# Substitutions in a minibinder against a bacterial atypical dual specificity phosphatase

The target was a bacterial atypical dual specificity phosphatase.

Target sequence: MASQQLSFFHQVFDKLFPVIRFIHERVRRNNWFDRITPHDRVTAELWLGGAPHYKRDYDFLEKNNIRAVLNIRSERSDDTDFYAAHDITHLRLLVPDVWVPDEQAITEGVDWIKQQVAAQRAVLVHCAKGRGRSATLLAAYLMREAGYSYDEARALLKSKRKLSKLEERHRLVLEDWIATNGSTAA

Starting binder sequence: QEGAVLSDDEREEARELIEALGEFIRMVENGEGDALEAVADYDDSFQPSQYPEAVRRYRELRRRLAASQ

Predicted structure:
């Protein structure tokens, strides 16, 4: 059950997005998209970020040869016409803002990222702000496919994107998920 | 059910929103960097005339967060 308070917070965020993003990028000097891998034993090229919104964001994807996009948010789609015109494959998982993705969403997203990596595509994993939902999916990939512990995955994400914010609620879901879904050799 | 109670995660997201908006308002009120024009140049869907509404939304956010304890 969505509260009236949560709806109001989302309404303000959507209405004042230009201000919020301006503060993030121009005042606080953070990037909207961050390259997380290659790193150590991970040779795939994986990016974590907030949602592409402006023309310059979509231009960034093309300039950096990002060919696969995972959108993890129920509240808004990306410009899928742009993706079609530029040979960018994409998937959208309908995960509400502030929720931790459930087991099914995590498995679907990680399997999809694995497929794109096998096709040698650089992948952007994003939600609205690139902090929780998308960080959860990318951490799950690192844990299952590259053998990272939760703590190692969280540390890598934080080192490359200061905005990423995996918390105890995400840890609990990810550790339960990996215990059930973590053996790719079994 | 009075759905006024926010989860810890929802409260933290609201605080972060309030912090960003508050920083912007302080910049405008202090005359820093022509902040209204800078945001309008950054995103042409934002117009300086929207500033009074931005301040009203900021104040309402603060009020609602305080009430949700």

All structures and binding effects described here were predicted by computation, not measured.

Design 1. Glu19→Asp, Tyr42→Leu and Arg57→Gly, one in each binder helix, were together predicted to be strongly deleterious. In the starting sequence, Tyr42 hydrogen-bonded to target Arg21, Glu25 and Arg56, Arg57 lay against target Val12, Lys15 and Leu16, and Glu19 grazed target Arg28. The variant could not be placed reliably on the target. Lost side-chain packing and a helix-loosening glycine were both plausible causes.

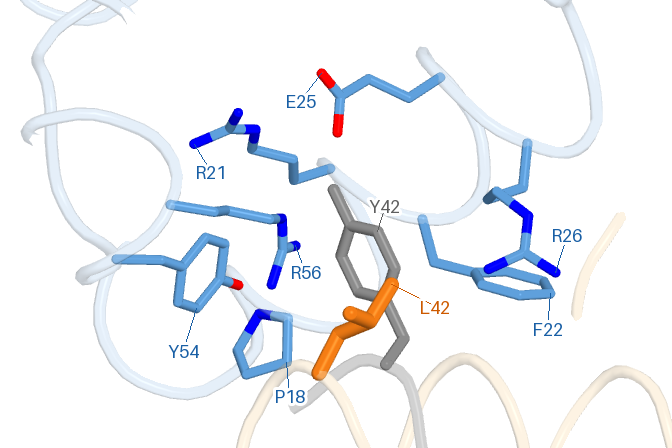
Tyr42→Leu overlaid on the parent pose, with the old side chain gray, the new one orange and target residues including Arg21, Phe22, Glu25 and Arg56 blue. The close-ups each come from a single predicted structure, whose polar contacts are dashed; a bond that most other predictions lack is treated as absent in the text.

Design 2. Gln1→Met at the binder's N-terminus and Ala38→Leu in helix 2 ranked worse than the parent sequence. Position 1 had little contact before or after, and Leu38 touched target Phe22 as alanine had. Elsewhere, salt bridges from binder Asp9 to target Arg169 and from binder Glu13 to target Lys129 disappeared, while binder Glu16 gained one to target Lys158. Contacts at the substituted positions did not explain the decline.

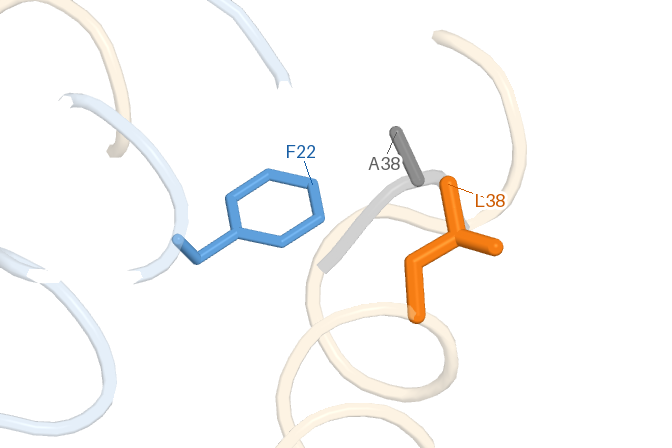
Ala38→Leu beside target Phe22.

Design 3. With Leu17→Phe and Leu21→Ile in helix 1 and Arg64→Leu in helix 3, the binder was predicted to bind more weakly. Phe17 kept target Phe13 and Ile20 but lost Val12, while Ile21 and Leu64 retained their predecessors' partners. Binder Leu6 also left target Gln5 and Phe9. The new side chains may have fitted this hydrophobic surface less well despite being nonpolar.

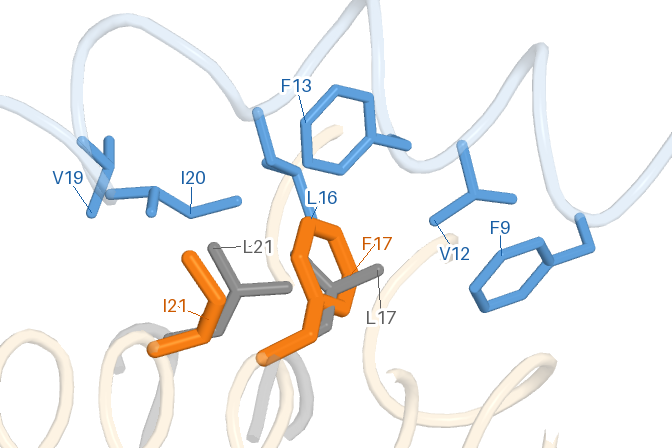
Leu17→Phe and Leu21→Ile with target Val12, Phe13, Leu16 and Ile20.

Design 4. Ala38→Gly in helix 2, with Leu61→Tyr and Arg64→Pro in helix 3, ranked far worse. Ala38 had touched target Phe22, Leu61 had nestled among target Phe8, Phe9 and Val12, and Arg64 had rested on that same Phe8. No dependable binding mode emerged. Glycine and proline tend to destabilize helices, and tyrosine may have been too large or polar for its site.

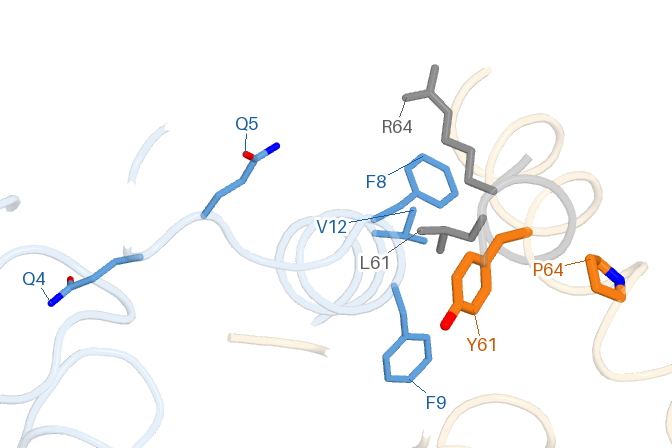
Leu61→Tyr and Arg64→Pro near target Phe8, Phe9 and Val12.

Design 5. Leu6→Glu in the opening loop, plus Glu12→Lys and Glu16→Ile in helix 1, was predicted to be highly deleterious. Leu6 had contacted target Gln5 and Phe9. Both glutamates had formed salt bridges with target Lys165, and Glu16 another with target Arg131. The new complex was too uncertain to interpret, but replacing two acids and adding a lysine probably suited this basic patch poorly.

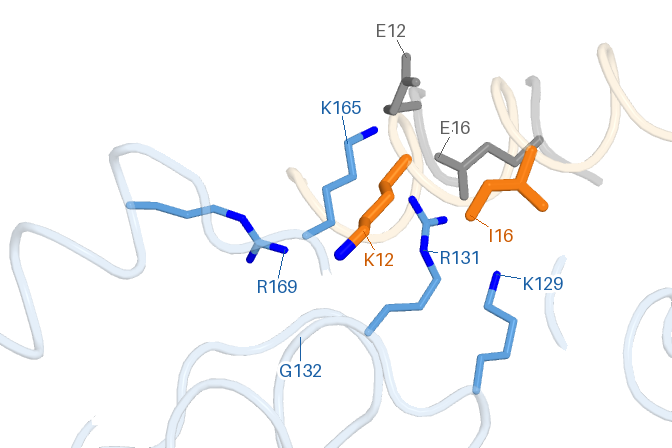
Glu16→Ile and Glu12→Lys overlaid on the parent pose, near target Lys129, Arg131, Lys165 and Arg169.

Design 6. After Phe24→Leu in helix 1 and Tyr42→Met in helix 2, the modelled interface deteriorated sharply. Leu24 kept target Val19 but no longer reached Ile23. The binder moved, leaving Met42 away from tyrosine's former partners and only brushing target Val98. Either substitution, or their combination, could have caused the displacement.

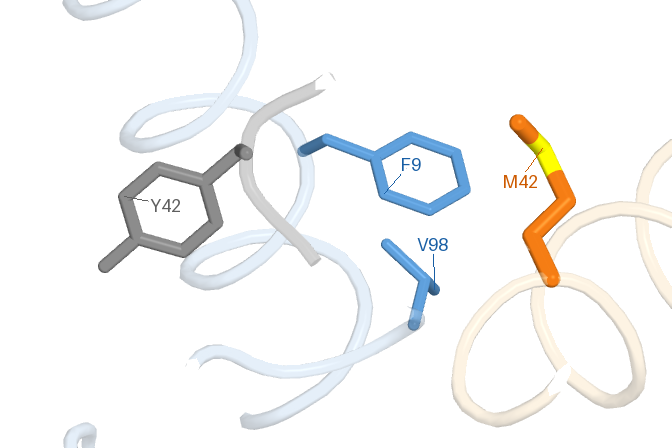
Tyr42→Met with the parent binder overlaid on the new pose, near target Phe9 and Val98.

Design 7. Glu16→Trp, Glu19→Leu and Tyr42→Phe ranked far worse. These removed the salt bridges from position 16 to target Arg131 and Lys165, an acid near target Arg28, and the hydrogen-bonding hydroxyl at position 42. With no trustworthy placement of the variant, these losses could not be separated from the effect of tryptophan's bulk.

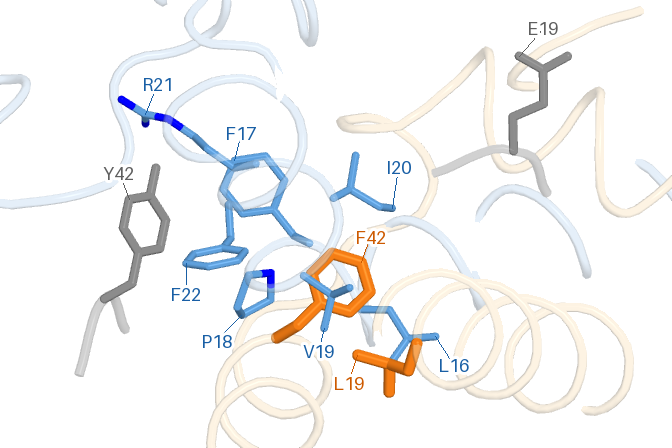
Tyr42→Phe and Glu19→Leu overlaid on the parent pose, with target residues Leu16 through Phe22.

Design 8. Glu19→Asp and Ala20→Phe in helix 1, with Asp41→Glu in helix 2, gave a design predicted to bind much more tightly. Ala20 had touched only target Ile23, whereas Phe20 also reached target Ile20, His24, Arg28 and Leu163. Asp19 formed a salt bridge with target Arg28, and position 41 still made no consistent contact. Binder Asp9 traded target Arg169 for hydrogen bonds with target Lys165 and Glu168. The ring probably filled space that alanine had left empty, although its effect was not isolated. All three substitutions were carried forward as the new parent sequence.

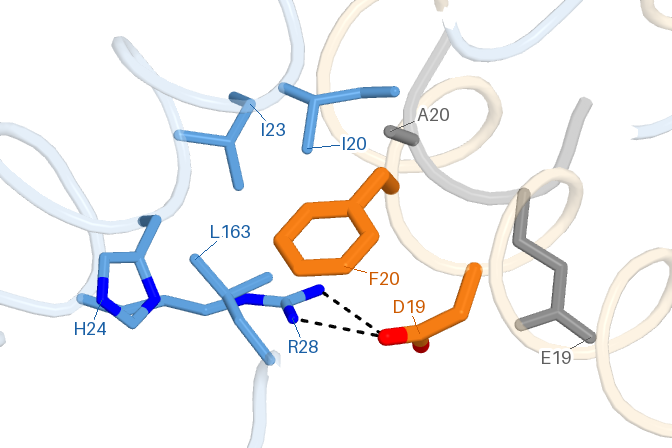
Ala20→Phe and Glu19→Asp with target Ile20, Ile23, His24, Arg28 and Leu163.

Design 9. Leu21→Gln, Ala38→Leu and Phe46→Met were predicted to be strongly deleterious relative to the new parent. Leu21 had leaned on target Leu16, Ala38 on target Phe22, and Phe46, in the loop after helix 2, on target Pro18 and Val19. The variant's position was unresolved. A polar amide and the loss of a rigid ring may each have disturbed this nonpolar face.

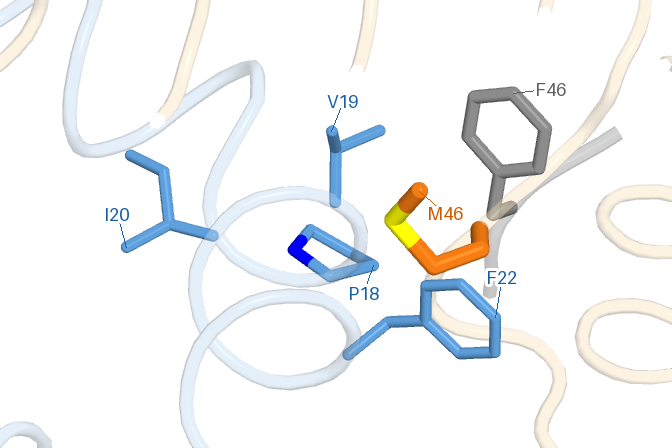
Phe46→Met overlaid on the parent pose, near target Pro18, Val19, Ile20 and Phe22.

Design 10. With Glu12→Leu, Asp19→Asn and Tyr42→Phe, the modelled interface deteriorated greatly. Positions 12 and 19 lost their salt bridges to target Arg154 and Arg28, respectively. The binder settled differently, with Leu12 on target Tyr54 and Phe42 on target Ile20, away from tyrosine's site around target Arg21 and Phe22. The lost charge pairs may have helped set its orientation.

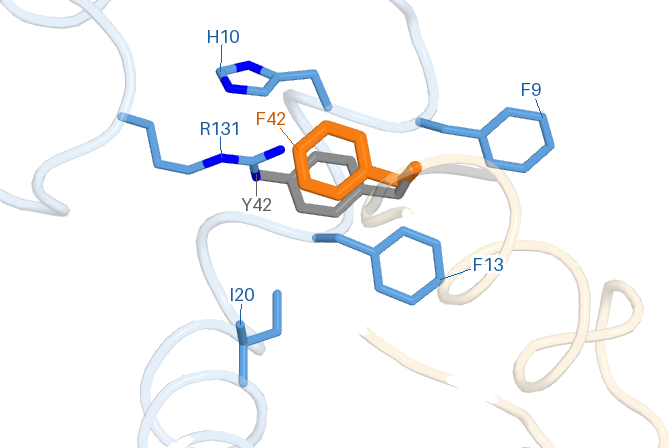
Tyr42→Phe with the parent binder overlaid on the new pose, near target Phe9, Phe13 and Ile20.

Design 11. The combination of Glu12→Lys, Phe20→Trp and Arg64→Phe ranked far worse. Lys12 gave up the salt bridge to target Arg154 and merely skimmed target Lys165. Trp20 held target Ile20 and Leu163 but lost Ile23, His24 and Arg28, while Phe64 kept target Phe8 but lost Phe9. Charge repulsion and a poorly fitting indole were both reasonable explanations.

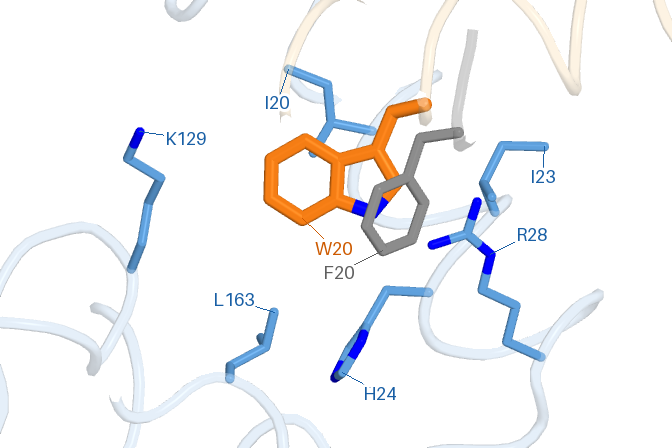
Phe20→Trp with target Ile20, Ile23, His24, Arg28 and Leu163.

Design 12. A binder carrying Glu10→Arg and Phe24→Ala in helix 1, along with Ala38→Leu, was predicted to bind far more weakly. Glu10 had lain against target Phe9, and Phe24 had covered target Val19 and Ile23. No convincing complex was obtained. Removing the ring probably left a gap, although Leu38, which had appeared only in poorer designs, could also have contributed.

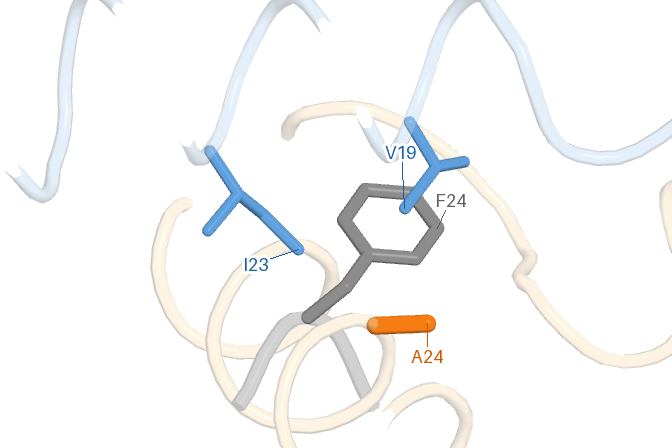
Phe24→Ala with target Val19 and Ile23.

Design 13. Glu10→Asn with Val39→Trp in helix 2 was predicted to be severely deleterious. Val39 had fitted against target Pro18, Val19 and Phe22, where there may have been no room for tryptophan. The variant's contacts could not be assigned, and a cost from changing Glu10 beside target Phe9 remained possible.

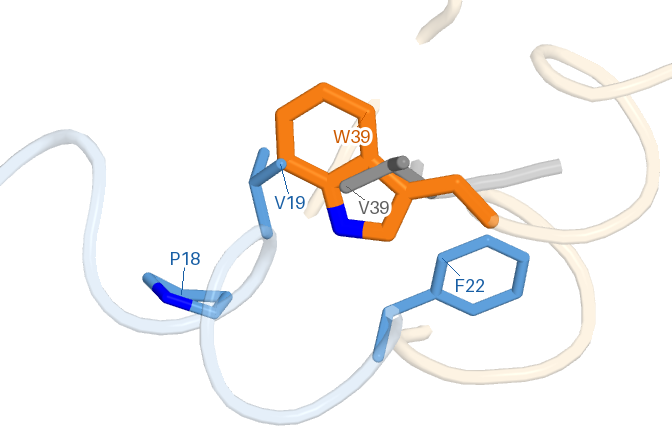
Val39→Trp with target Pro18, Val19 and Phe22.

Design 14. Leu17→Gln in helix 1 and Ala54→His in helix 3 ranked far worse. Leu17 had sat among target Phe9, Val12 and Phe13, and Ala54 against target Leu16. The modelling yielded no reliable arrangement. Both substitutions put polar groups at hydrophobic contacts, where shedding water would probably have gone uncompensated.

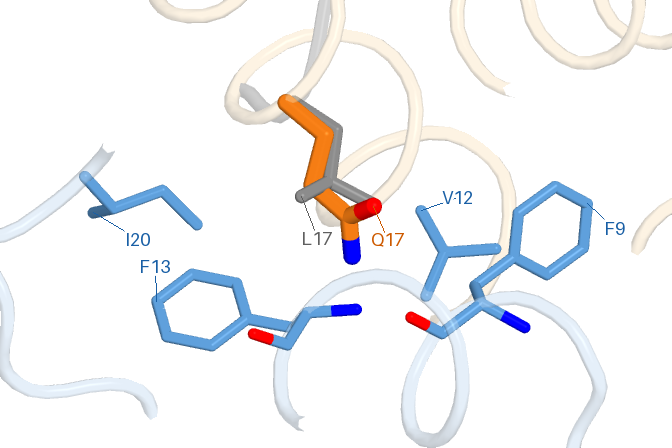
Leu17→Gln overlaid on the parent pose, with target Phe9, Val12, Phe13 and Ile20.

Design 15. With Glu16→Leu and Tyr42→Met, the modelled interface improved. Binder Leu16 exchanged glutamate's salt bridges to target Arg131 and Lys158 for packing against target Lys162. Met42 lost tyrosine's side-chain hydrogen bonds but lay along target Arg21, Phe22, Glu25 and Arg26, keeping a backbone hydrogen bond to target Tyr54. New salt bridges joined binder Glu12 to target Lys158 and binder Asp19 to target Lys162, perhaps compensating for the missing acid. Long charged side chains also offer nonpolar stems, which may have suited leucine and methionine. Tyr42→Met had fared badly alongside Phe24→Leu in design 6, so its own effect remained uncertain. Both substitutions were kept.

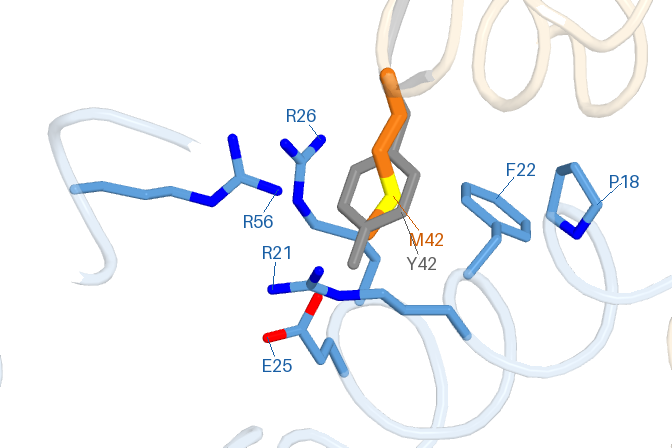
Tyr42→Met with target Arg21, Phe22, Glu25 and Arg26.

Design 15 was the best overall and ranked far better than the starting binder. It carried Glu16→Leu, Glu19→Asp, Ala20→Phe, Asp41→Glu and Tyr42→Met.

Final binder sequence: QEGAVLSDDEREEARLLIDFLGEFIRMVENGEGDALEAVAEMDDSFQPSQYPEAVRRYRELRRRLAASQ

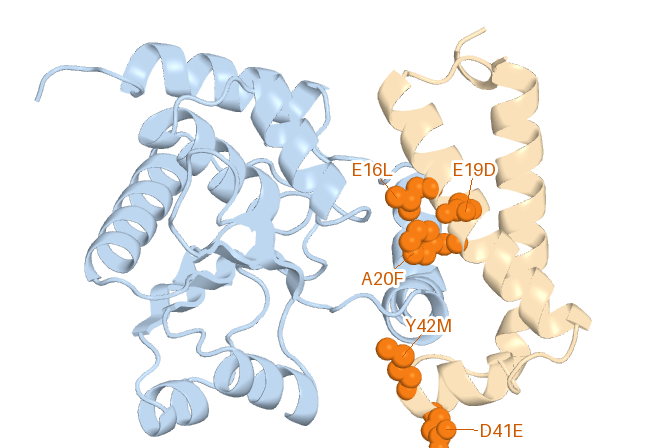
The whole final complex, with the target pale blue, the binder pale orange and the side chains that differ from the start as orange spheres.

The predictions favored a closely fitted hydrophobic face along the target's helical stretch from Phe8 to Val27. Binder Leu17, Leu21, Phe24, Val39, Phe46 and Leu61 supplied much of it, with small alanines at 38 and 54. Phenylalanine at binder position 20, reaching from target Ile23 to Leu163, featured in the largest gain. Beside this face, the favored designs kept acids at binder positions 12, 13, 19 and 23, opposite target arginines and lysines, while positions 16 and 42 accepted leucine and methionine together.

The predictions disfavored designs with polar residues at binder positions 17, 21 or 54, smaller side chains at 24, leucine at 38, tryptophan at 20 or 39, loss of the acid at 12, or glycine or proline introduced into helices. Every design combined substitutions, so these preferences for individual positions remained inferences.